Editing an antibody against a bacterial FKBP-type isomerase

The target is a bacterial FKBP-type peptidyl-prolyl cis-trans isomerase: MTTNPSGLQFEDTEVGTGLEAKAGQRVTVHYTGWLFKNGNKGKKFDSSKDRGDPFRFALGGGEVIRGWDEGVQGMKVGGTRMLVIPADMGYGARGAGGVIPPNATLLFEVELLSV

The starting binder is an antibody Fv: VH: EVQLVQSGAEVKKPGASVKVSCKASGYNIYMHKIYWVRQAPGQGLEWIGEILPLVREGNFNEKFKSRATLTVDTSTSTAYLELSSLRSEDTAVYYCARENYIDYWGQGTLVTVSS VL: DIQMTQSPSSLSASVGDRVTITCKASQNIDSELAWFQQKPGKAPKGLIRSASTLYSGVPSRFSGSGSGTDFTLTISSLQPEDFATYYCQQGYSKPLTFGQGTKVEIK

Predicted complex (target, then binder):
């Protein structure tokens, strides 16, 4: 795991061979998100694969949480990256209802499909 | 450009319900919280609650928890506030807003509760 | 609930004046404080988040400071368009709460 100054951690589980994702591009991904506690994958809270629809967004444009806008940059098409996102780059002290607890660390598996 | 456009003004009788819509455009709403505040005539701002479309759950001000329902339809990029058992003190302008990077607000929806 | 108390409730000032508005939280909120501007008949507009970070497009004459329980919004040189009511808001814990507002009138 690489740790950025922001506290974001990431690791490429597969390095892609295609174009690199850069801020300003619209990117398409598949992802799965889990709660992350004490270094362990916890409860899954979302996956684009469950819907069968890849997720598309403007990278660096504030369309996603800060952890994604920082963490997806530098991925190459065909690659898969794990992101460990601290709460201040995710959903913060308030979380989201009963699904994302206060101050939750999030784990995402992100597969870059196109740029 | 990011926009939040709310439904038009409503006049209701005590005991009725109101459903205010907030349509987002210019960004993907999925990963950002939408929060709702209201402002009674001549008064300050009061937070009602928030919802995260990604998990379709959020946090509520306990004052409203029994009467307020927050929902989101991601296919139409629209968030909704429904407030039931209306009373005259619920007369206010109701605002939706996006949390996170950039502060965007809807134009407001006046709800008047009178006999 | 965390109570947010603003001072003053209203003030009058001349164009060019330095204006200071304070906000006190009833308990520690770290730097989880935002400032909003609201003009009559309009939605609020975000000025500052995280106590001191300006939102994009906000003029540099606005600044924020503080942490813990005591926070300050400063307008270094008041302009005619700054006539408005200003609100602080804590984002530390639910329910989110606002100060009662400070009305700034331009003479």
């Amino acid at each position: 795991m690489t740790t950025n100054p922001s506290g974001l951690q990431f690791e490429d589980t597969e390095v892609g061979t295609g174009l690199e994702a850069k801020a300003g591009q619209r990117v398409t991904v598949h992802y799965t998100g889990w709660l992350f506690k004490n270094g362990n994958k916890g409860k899954k809270f979302d996956s684009s694969k469950d819907r069968g629809d890849p997720f598309r967004f403007a990278l660096g444009g504030g369309e996603v949480i800060r952890g994604w806008d920082e963490g997806v940059q530098g991925m190459k098409v065909g690659g898969t990256r794990m992101l460990v996102i601290p709460a201040d780059m995710g959903y913060g002290a308030r979380g989201a209802g009963g699904v994302i607890p206060p101050n939750a660390t999030l784990l995402f598996e992100v597969e870059l499909l196109s740029v | 450009e990011v926009q939040l456009v709310q439904s038009g003004a409503e006049v209701k009788k005590p005991g009725a319900s109101v459903k205010v819509s907030c349509k987002a455009s210019g960004y993907n709403i999925y990963m950002h919280k939408i929060y709702w505040v209201r402002q009674a005539p001549g008064q300050g701002l009061e937070w009602i609650g928030e919802i995260l479309p990604l998990v379709r759950e959020g946090n509520f001000n306990e004052k409203f928890k029994s009467r307020a329902t927050l929902t989101v339809d991601t296919s139409t990029s629209t968030a909704y506030l429904e407030l039931s058992s209306l009373r005259s003190e619920d007369t206010a302008v109701y605002y939706c807003a996006r949390e996170n990077y950039i502060d965007y607000w809807g134009q407001g929806t006046l709800v008047t509760v009178s006999s | 609930d965390i109570q947010m108390t603003q001072s003053p409730s209203s003030l009058s000032a001349s164009v060019g004046d330095r204006v200071t508005i304070t906000c006190k939280a009833s308990q520690n909120i770290d730097s989880e404080l935002a400032w909003f501007q609201q003009k009559p008949g309009k939605a609020p507009k975000g000025l500052i988040r995280s106590a001191s970070t300006l939102y994009s497009g906000v003029p540099s004459r606005f600044s924020g400071s503080g942490s813990g329980t005591d926070f300050t919004l400063t307008i270094s040189s008041l302009q005619p368009e700054d006539f408005a009511t200003y609100y602080c808001q804590q984002g530390y814990s639910k329910p989110l709460t606002f100060g009662q507002g400070t009305k700034v009138e331009i003479k």

Binder residues are marked HC or LC, for heavy or light chain, and all others belong to the target. Numbering runs sequentially along each chain. Nothing here is measured: structures and outcomes alike come from computation.

The site is a hydrophobic pocket including Phe55, Val64, Ile65, Trp68 and Tyr91, where HC Met31 sits. Asp46, Arg51, Glu63 and Arg66 lie around it, along with a loop from Ala93 to Ile100, whose Arg94 forms salt bridges with HC Glu50 and HC Glu99. Each step edits the template, meaning the best design so far.

We begin with serine in place of HC Gly58, which has no steady target contact, and aspartate in place of LC Gly91, whose backbone hydrogen-bonds to Arg94. With these edits in place, the binder appears in the model to underperform the template. No reliable pose emerges. Either glycine may allow a loop shape that its replacement disturbs, but we can't separate the two.

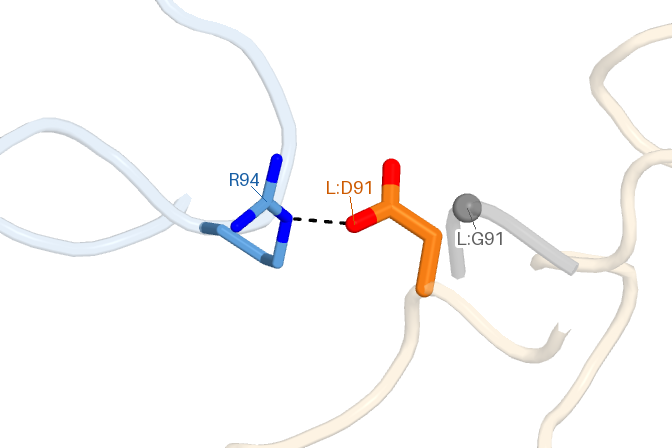
Aspartate in place of LC Gly91 near Arg94, with the old side chain gray, the new one orange and target residues blue. These views use one predicted model apiece and draw its polar contacts as dashes; the text follows the consensus of the predictions, so the two can differ.

Next come glutamate in place of HC Lys33 and threonine in place of HC Asn59. The lysine hydrogen-bonds to the Gly95 backbone near the like charge of Arg94, while the asparagine grazes Ala96 and Gly97. With this pair, predicted affinity falls sharply, and the complex has no dependable pose. An acid near Arg94 sounds attractive, but it may forfeit the lysine's hydrogen bond and crowd the binder's nearby glutamates. The threonine could also be responsible.

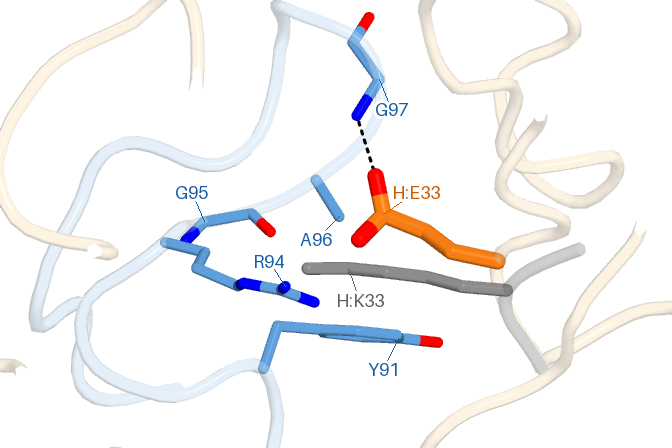
Glutamate in place of HC Lys33, with Tyr91 and the loop from Arg94 to Gly97.

The next step puts arginine in place of HC Tyr30, which hydrogen-bonds to Asp46 and Arg51 and packs against both, as well as Phe55. If I had to sum up the prediction in a word, it'd be better. The arginine still lies against Arg51 and Phe55, and HC Leu54 gains contact with Tyr31. Lost hydrogen bonds and a like charge beside Arg51 make this hard to explain, though the long side chain may suit the pocket's rim. This variant becomes the template.

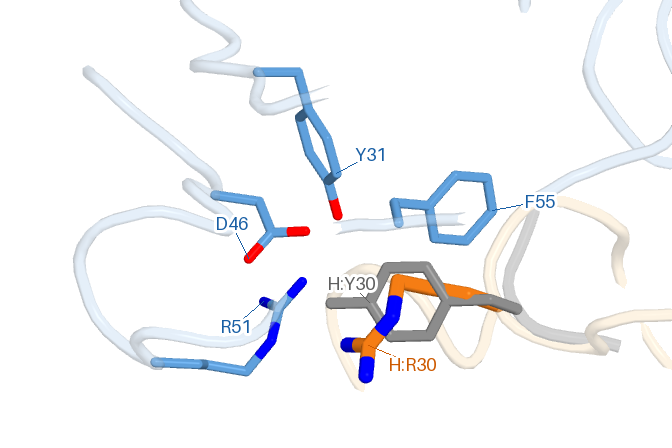
Arginine in place of HC Tyr30, with Tyr31, Asp46, Arg51 and Phe55.

Now we try isoleucine in place of HC Asn28, which rests on Phe55, and tyrosine in place of HC Leu52, which packs against Tyr91 and Ala96. In simulations of the complex, this variant binds far less favorably than the template. Its placement is too uncertain to read contacts from. A branched residue at HC 28 or a larger one at HC 52 might be a poor fit.

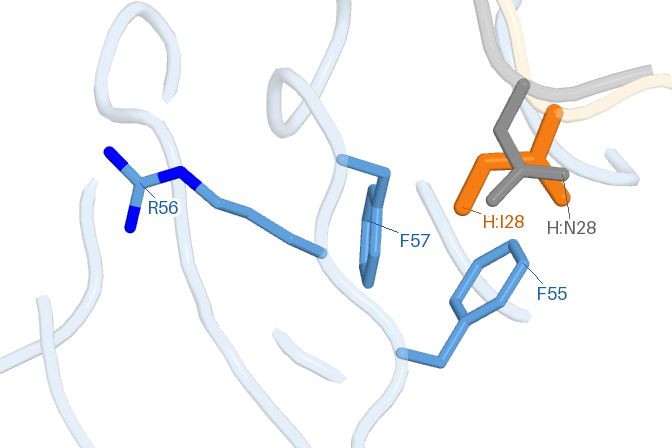
Isoleucine in place of HC Asn28, laid onto the earlier design's pose, with Phe55, Arg56 and Phe57.

Then comes isoleucine in place of LC Lys94, which has no lasting contact with the target. Under this edit, predicted affinity goes up. The isoleucine just brushes Arg94, while HC Asn59 and HC Tyr101 gain hydrogen bonds to the backbones of Gly97 and Gly62, respectively. Removing a positive charge near Arg94 plausibly helps the loop settle. The edit joins the template.

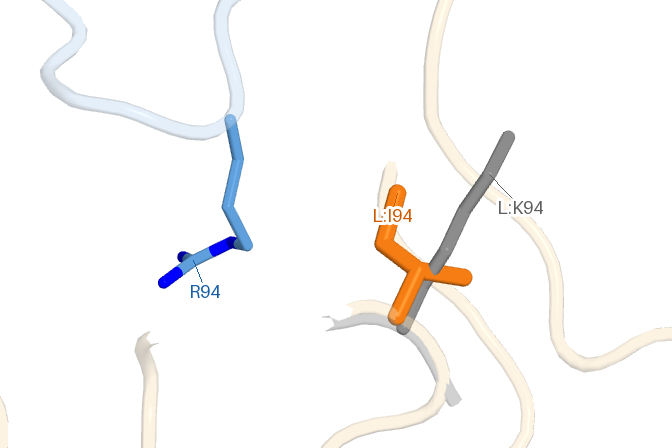
Isoleucine in place of LC Lys94, near the target's Arg94.

We follow with aspartate in place of LC Glu32, another residue without a steady contact. With the aspartate in place, the binder is predicted to roughly match the template. The shorter acid makes no regular contact either, so the target probably sees little difference. We keep the glutamate.

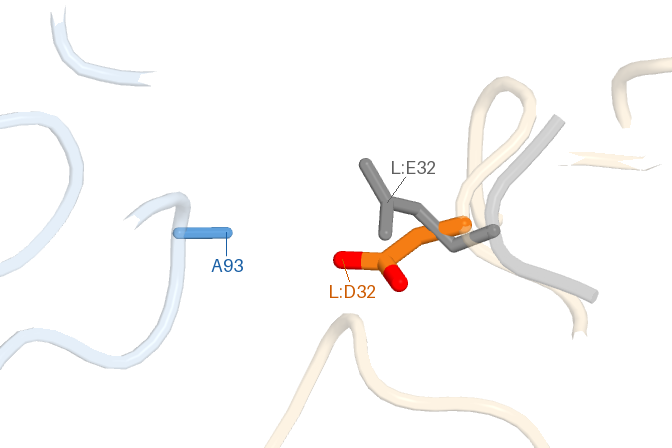
Aspartate in place of LC Glu32, with Ala93.

The next step combines leucine in place of HC His32, serine in place of HC Leu54 and glutamine in place of HC Tyr101. The histidine hydrogen-bonds to the backbone from Gly62 to Val64, and Leu54 packs against Tyr31, Phe45, Asp46 and Tyr91. The tyrosine lies on Gly62 and Arg66 and hydrogen-bonds to Gly62 and Asp69. Given these edits, affinity is expected to increase greatly.

HC Leu32 packs against Glu63, Val64 and Ile65, and HC Asn100 picks up a hydrogen bond to the Val64 backbone. HC Gln101 keeps the Arg66 and Asp69 contacts, while HC Ser54 only skims Phe45 and Asp46. HC Met31 loses Ile65 and HC Val55 loses Ile100. Leucine may suit the hydrophobic patch, or the smaller residues may relieve crowding, but no edit can be credited alone. All three enter the template.

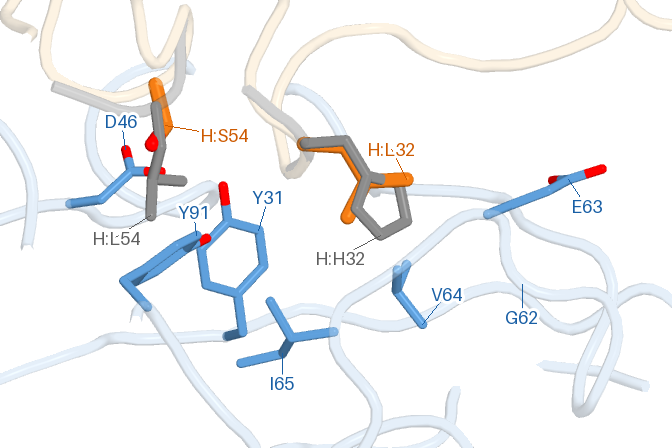
Leucine in place of HC His32 and serine in place of HC Leu54, with Tyr31, Asp46, Gly62 to Ile65 and Tyr91.

Tyrosine in place of HC Leu52 now returns by itself, with the leucine still against Tyr91 and Ala96. My short summary of the prediction would be much worse. The ring keeps those contacts and adds Gly95, and HC Ser54 gains a hydrogen bond to Tyr91. However, hydrogen bonds vanish between HC Met31 and Tyr91, HC Lys33 and Gly95, and HC Asn59 and Arg94. The bulk seems to push the loop out of position, which could also explain the earlier pair containing this edit. Leucine stays.

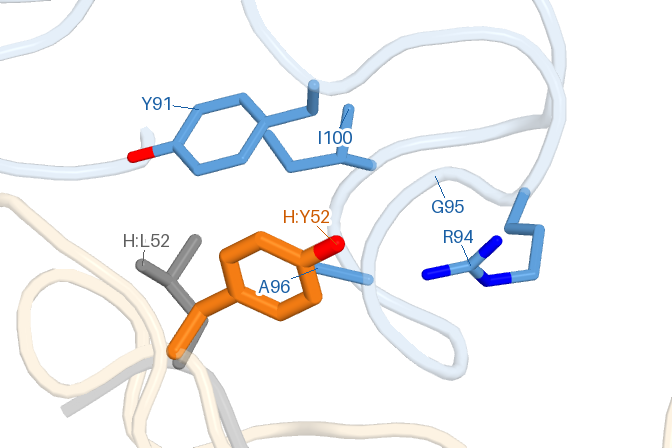
Tyrosine in place of HC Leu52, with Tyr91, Arg94, Gly95, Ala96 and Ile100.

Next is aspartate in place of LC Tyr92, which doesn't consistently touch the target. In simulations, the variant binds about as favorably as the template. The aspartate grazes Ala93 and Arg94 without a salt bridge, perhaps too loosely for its charge to count. The template is unchanged.

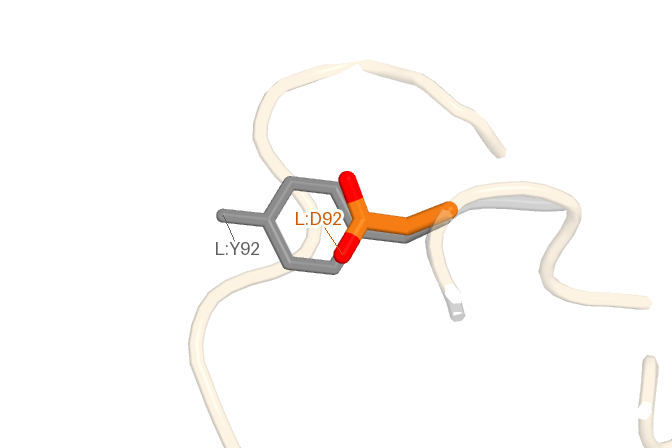
Aspartate in place of LC Tyr92, with no target residue close enough to draw.

We turn to isoleucine in place of HC Val55, which packs against Phe45 and Val99. Under this edit, computed affinity holds roughly steady. The isoleucine also reaches Asp46 and Ile100, HC Ser54 hydrogen-bonds to Asp46, and HC Arg30 forms a salt bridge with Asp53. These added contacts bring no clear benefit, so valine seems sufficient and is retained.

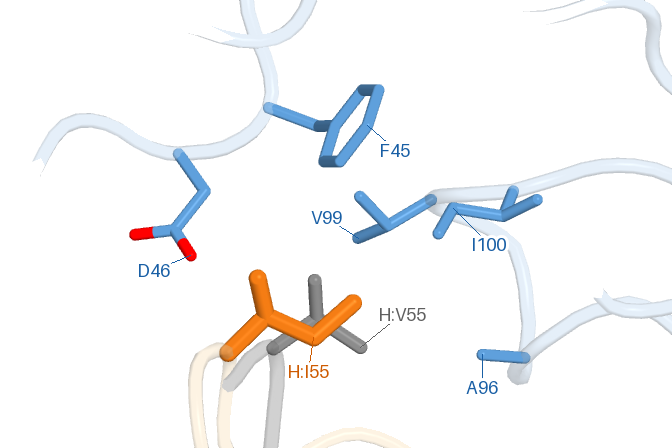
Isoleucine in place of HC Val55, with Phe45, Asp46, Ala96, Val99 and Ile100.

Another step puts arginine in place of HC Gly58, which by now makes a backbone-to-backbone hydrogen bond with Gly97. With arginine there, the modelled binder appears to fall short of the template. That bond disappears and only a glancing contact remains, although HC Glu57 gains contacts with Ala96 and Gly98. Glycine probably permits a close backbone approach that a side chain disrupts, so it stays.

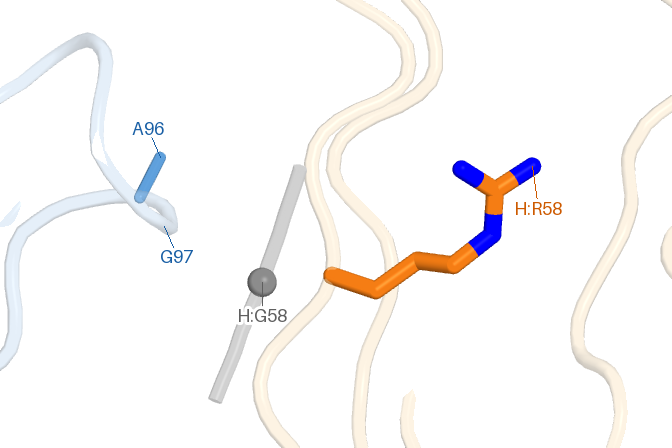
Arginine in place of HC Gly58, with Ala96 and Gly97.

Now comes proline in place of HC Arg30, which packs against Arg51 and Phe55 and, in this template, forms a salt bridge with Asp46. In that event, predicted affinity drops steeply. Proline touches only Phe55, and HC Asn28 loses its own Phe55 contact, though HC Met31 regains Ile65. Proline lacks the reach of either tyrosine or arginine, and its rigid backbone may distort the loop. We keep arginine.

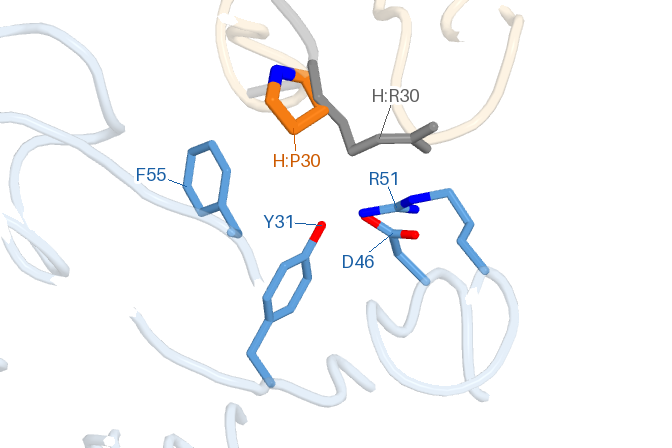
Proline in place of HC Arg30, with Tyr31, Asp46, Arg51 and Phe55.

Next we pair aspartate in place of HC Glu57, which lies on Val99, with lysine in place of HC Gly58, the backbone partner of Gly97. In a word, the forecast is worse. The aspartate hydrogen-bonds to the Gly98 and Val99 backbones, but the lysine loses the Gly97 bond, and HC Asn59 loses its bonds to Arg94 and Gly95. Neither edit is isolated, though the loss fits the other variants that give up this glycine. Both are dropped.

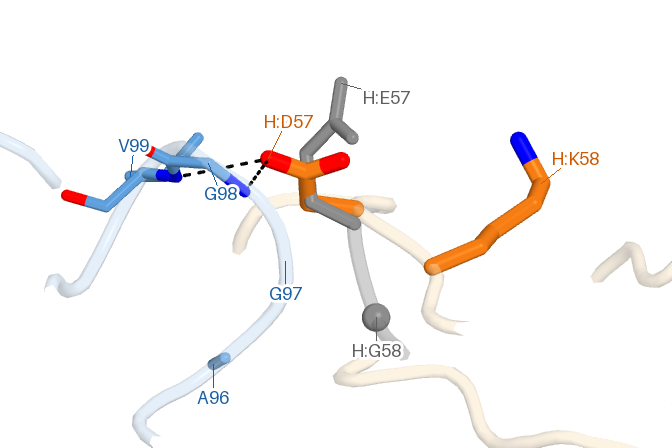
Aspartate in place of HC Glu57 and lysine in place of HC Gly58, with Ala96 to Val99.

Then we put arginine in place of LC Gly91, whose backbone hydrogen-bonds to Arg94. In the simulated complex, this variant binds about as well as the template. The backbone bond survives, and HC Glu99 regains its salt bridge with Arg94. The position evidently can accept a side chain, hinting that the earlier loss came from HC Ser58 or from aspartate specifically. With no clear gain, glycine remains.

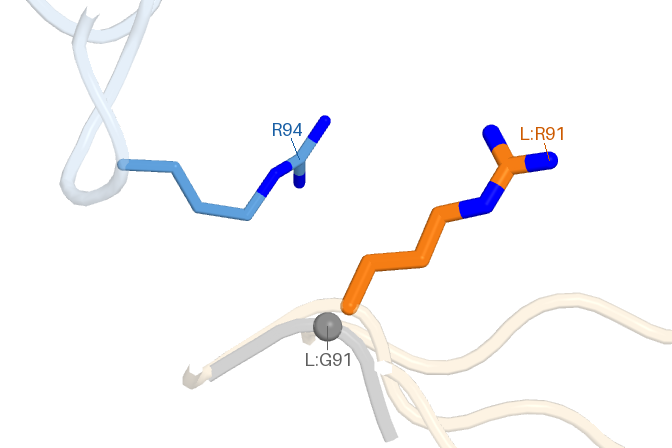
Arginine in place of LC Gly91, with Arg94.

Aspartate in place of LC Tyr92, which has no steady contact, comes back alongside valine in place of LC Leu96, which packs against Arg94. Under these edits, modelled affinity rises. The aspartate again grazes Ala93 and Arg94, the valine keeps its Arg94 contact, and LC Ile94 now packs against that arginine too. Since the aspartate alone was neutral, the gain probably comes from the valine or the combination, perhaps by giving Arg94 room to settle. Both edits are kept.

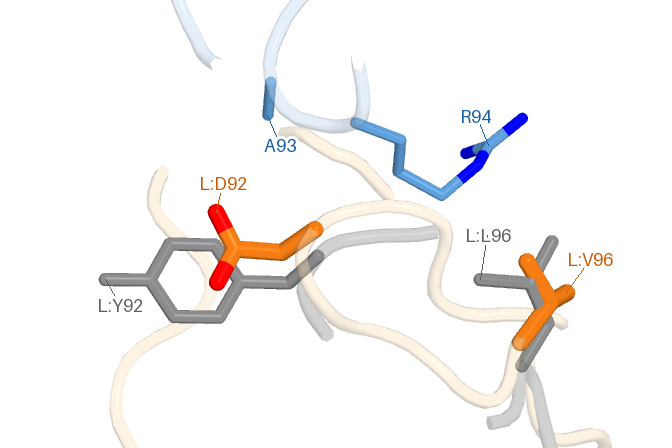
Valine in place of LC Leu96 and aspartate in place of LC Tyr92, with Ala93 and Arg94.

That variant is the best overall, with a confidently modelled interface and far better predicted binding than the start. It carries HC Arg30, Leu32, Ser54 and Gln101, plus LC Asp92, Ile94 and Val96.

Its sequence is: VH: EVQLVQSGAEVKKPGASVKVSCKASGYNIRMLKIYWVRQAPGQGLEWIGEILPSVREGNFNEKFKSRATLTVDTSTSTAYLELSSLRSEDTAVYYCARENQIDYWGQGTLVTVSS VL: DIQMTQSPSSLSASVGDRVTITCKASQNIDSELAWFQQKPGKAPKGLIRSASTLYSGVPSRFSGSGSGTDFTLTISSLQPEDFATYYCQQGDSIPVTFGQGTKVEIK

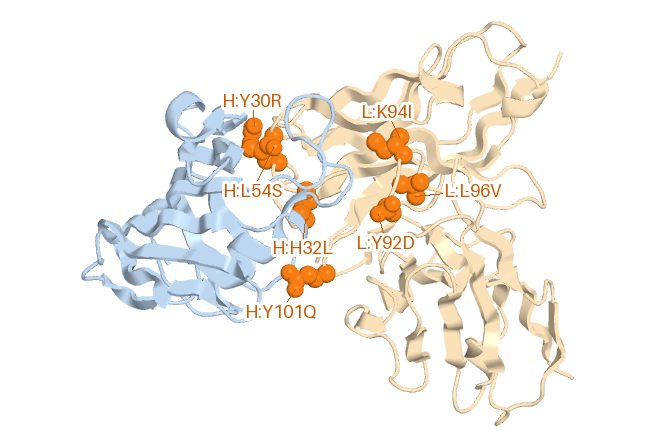
The final complex, with the target pale blue, the binder pale orange and side chains that differ from the start as orange spheres.

For this target, the predictions favor hydrophobic side chains at the pocket: HC Met31, never varied, inside it, and HC Leu32 against Val64 and Ile65. That leucine is supported only together with a small HC Ser54 and a polar HC Gln101, which meets Arg66 and Asp69. At the rim, they favor a long side chain at HC 30 lying across Arg51 and Phe55, with arginine ahead of tyrosine and proline best avoided.

Around Arg94, the favored arrangement is a salt bridge from HC Glu50, a backbone hydrogen bond from LC 91, and modest aliphatic residues at LC 94 and 96, with no lysine at LC 94. The rest of that target loop seems to want a close fit: leucine rather than tyrosine at HC 52, glycine at HC 58, and backbone hydrogen bonds from HC Lys33 and HC Asn59. Avoid edits that disturb those bonds, even when they add contacts elsewhere.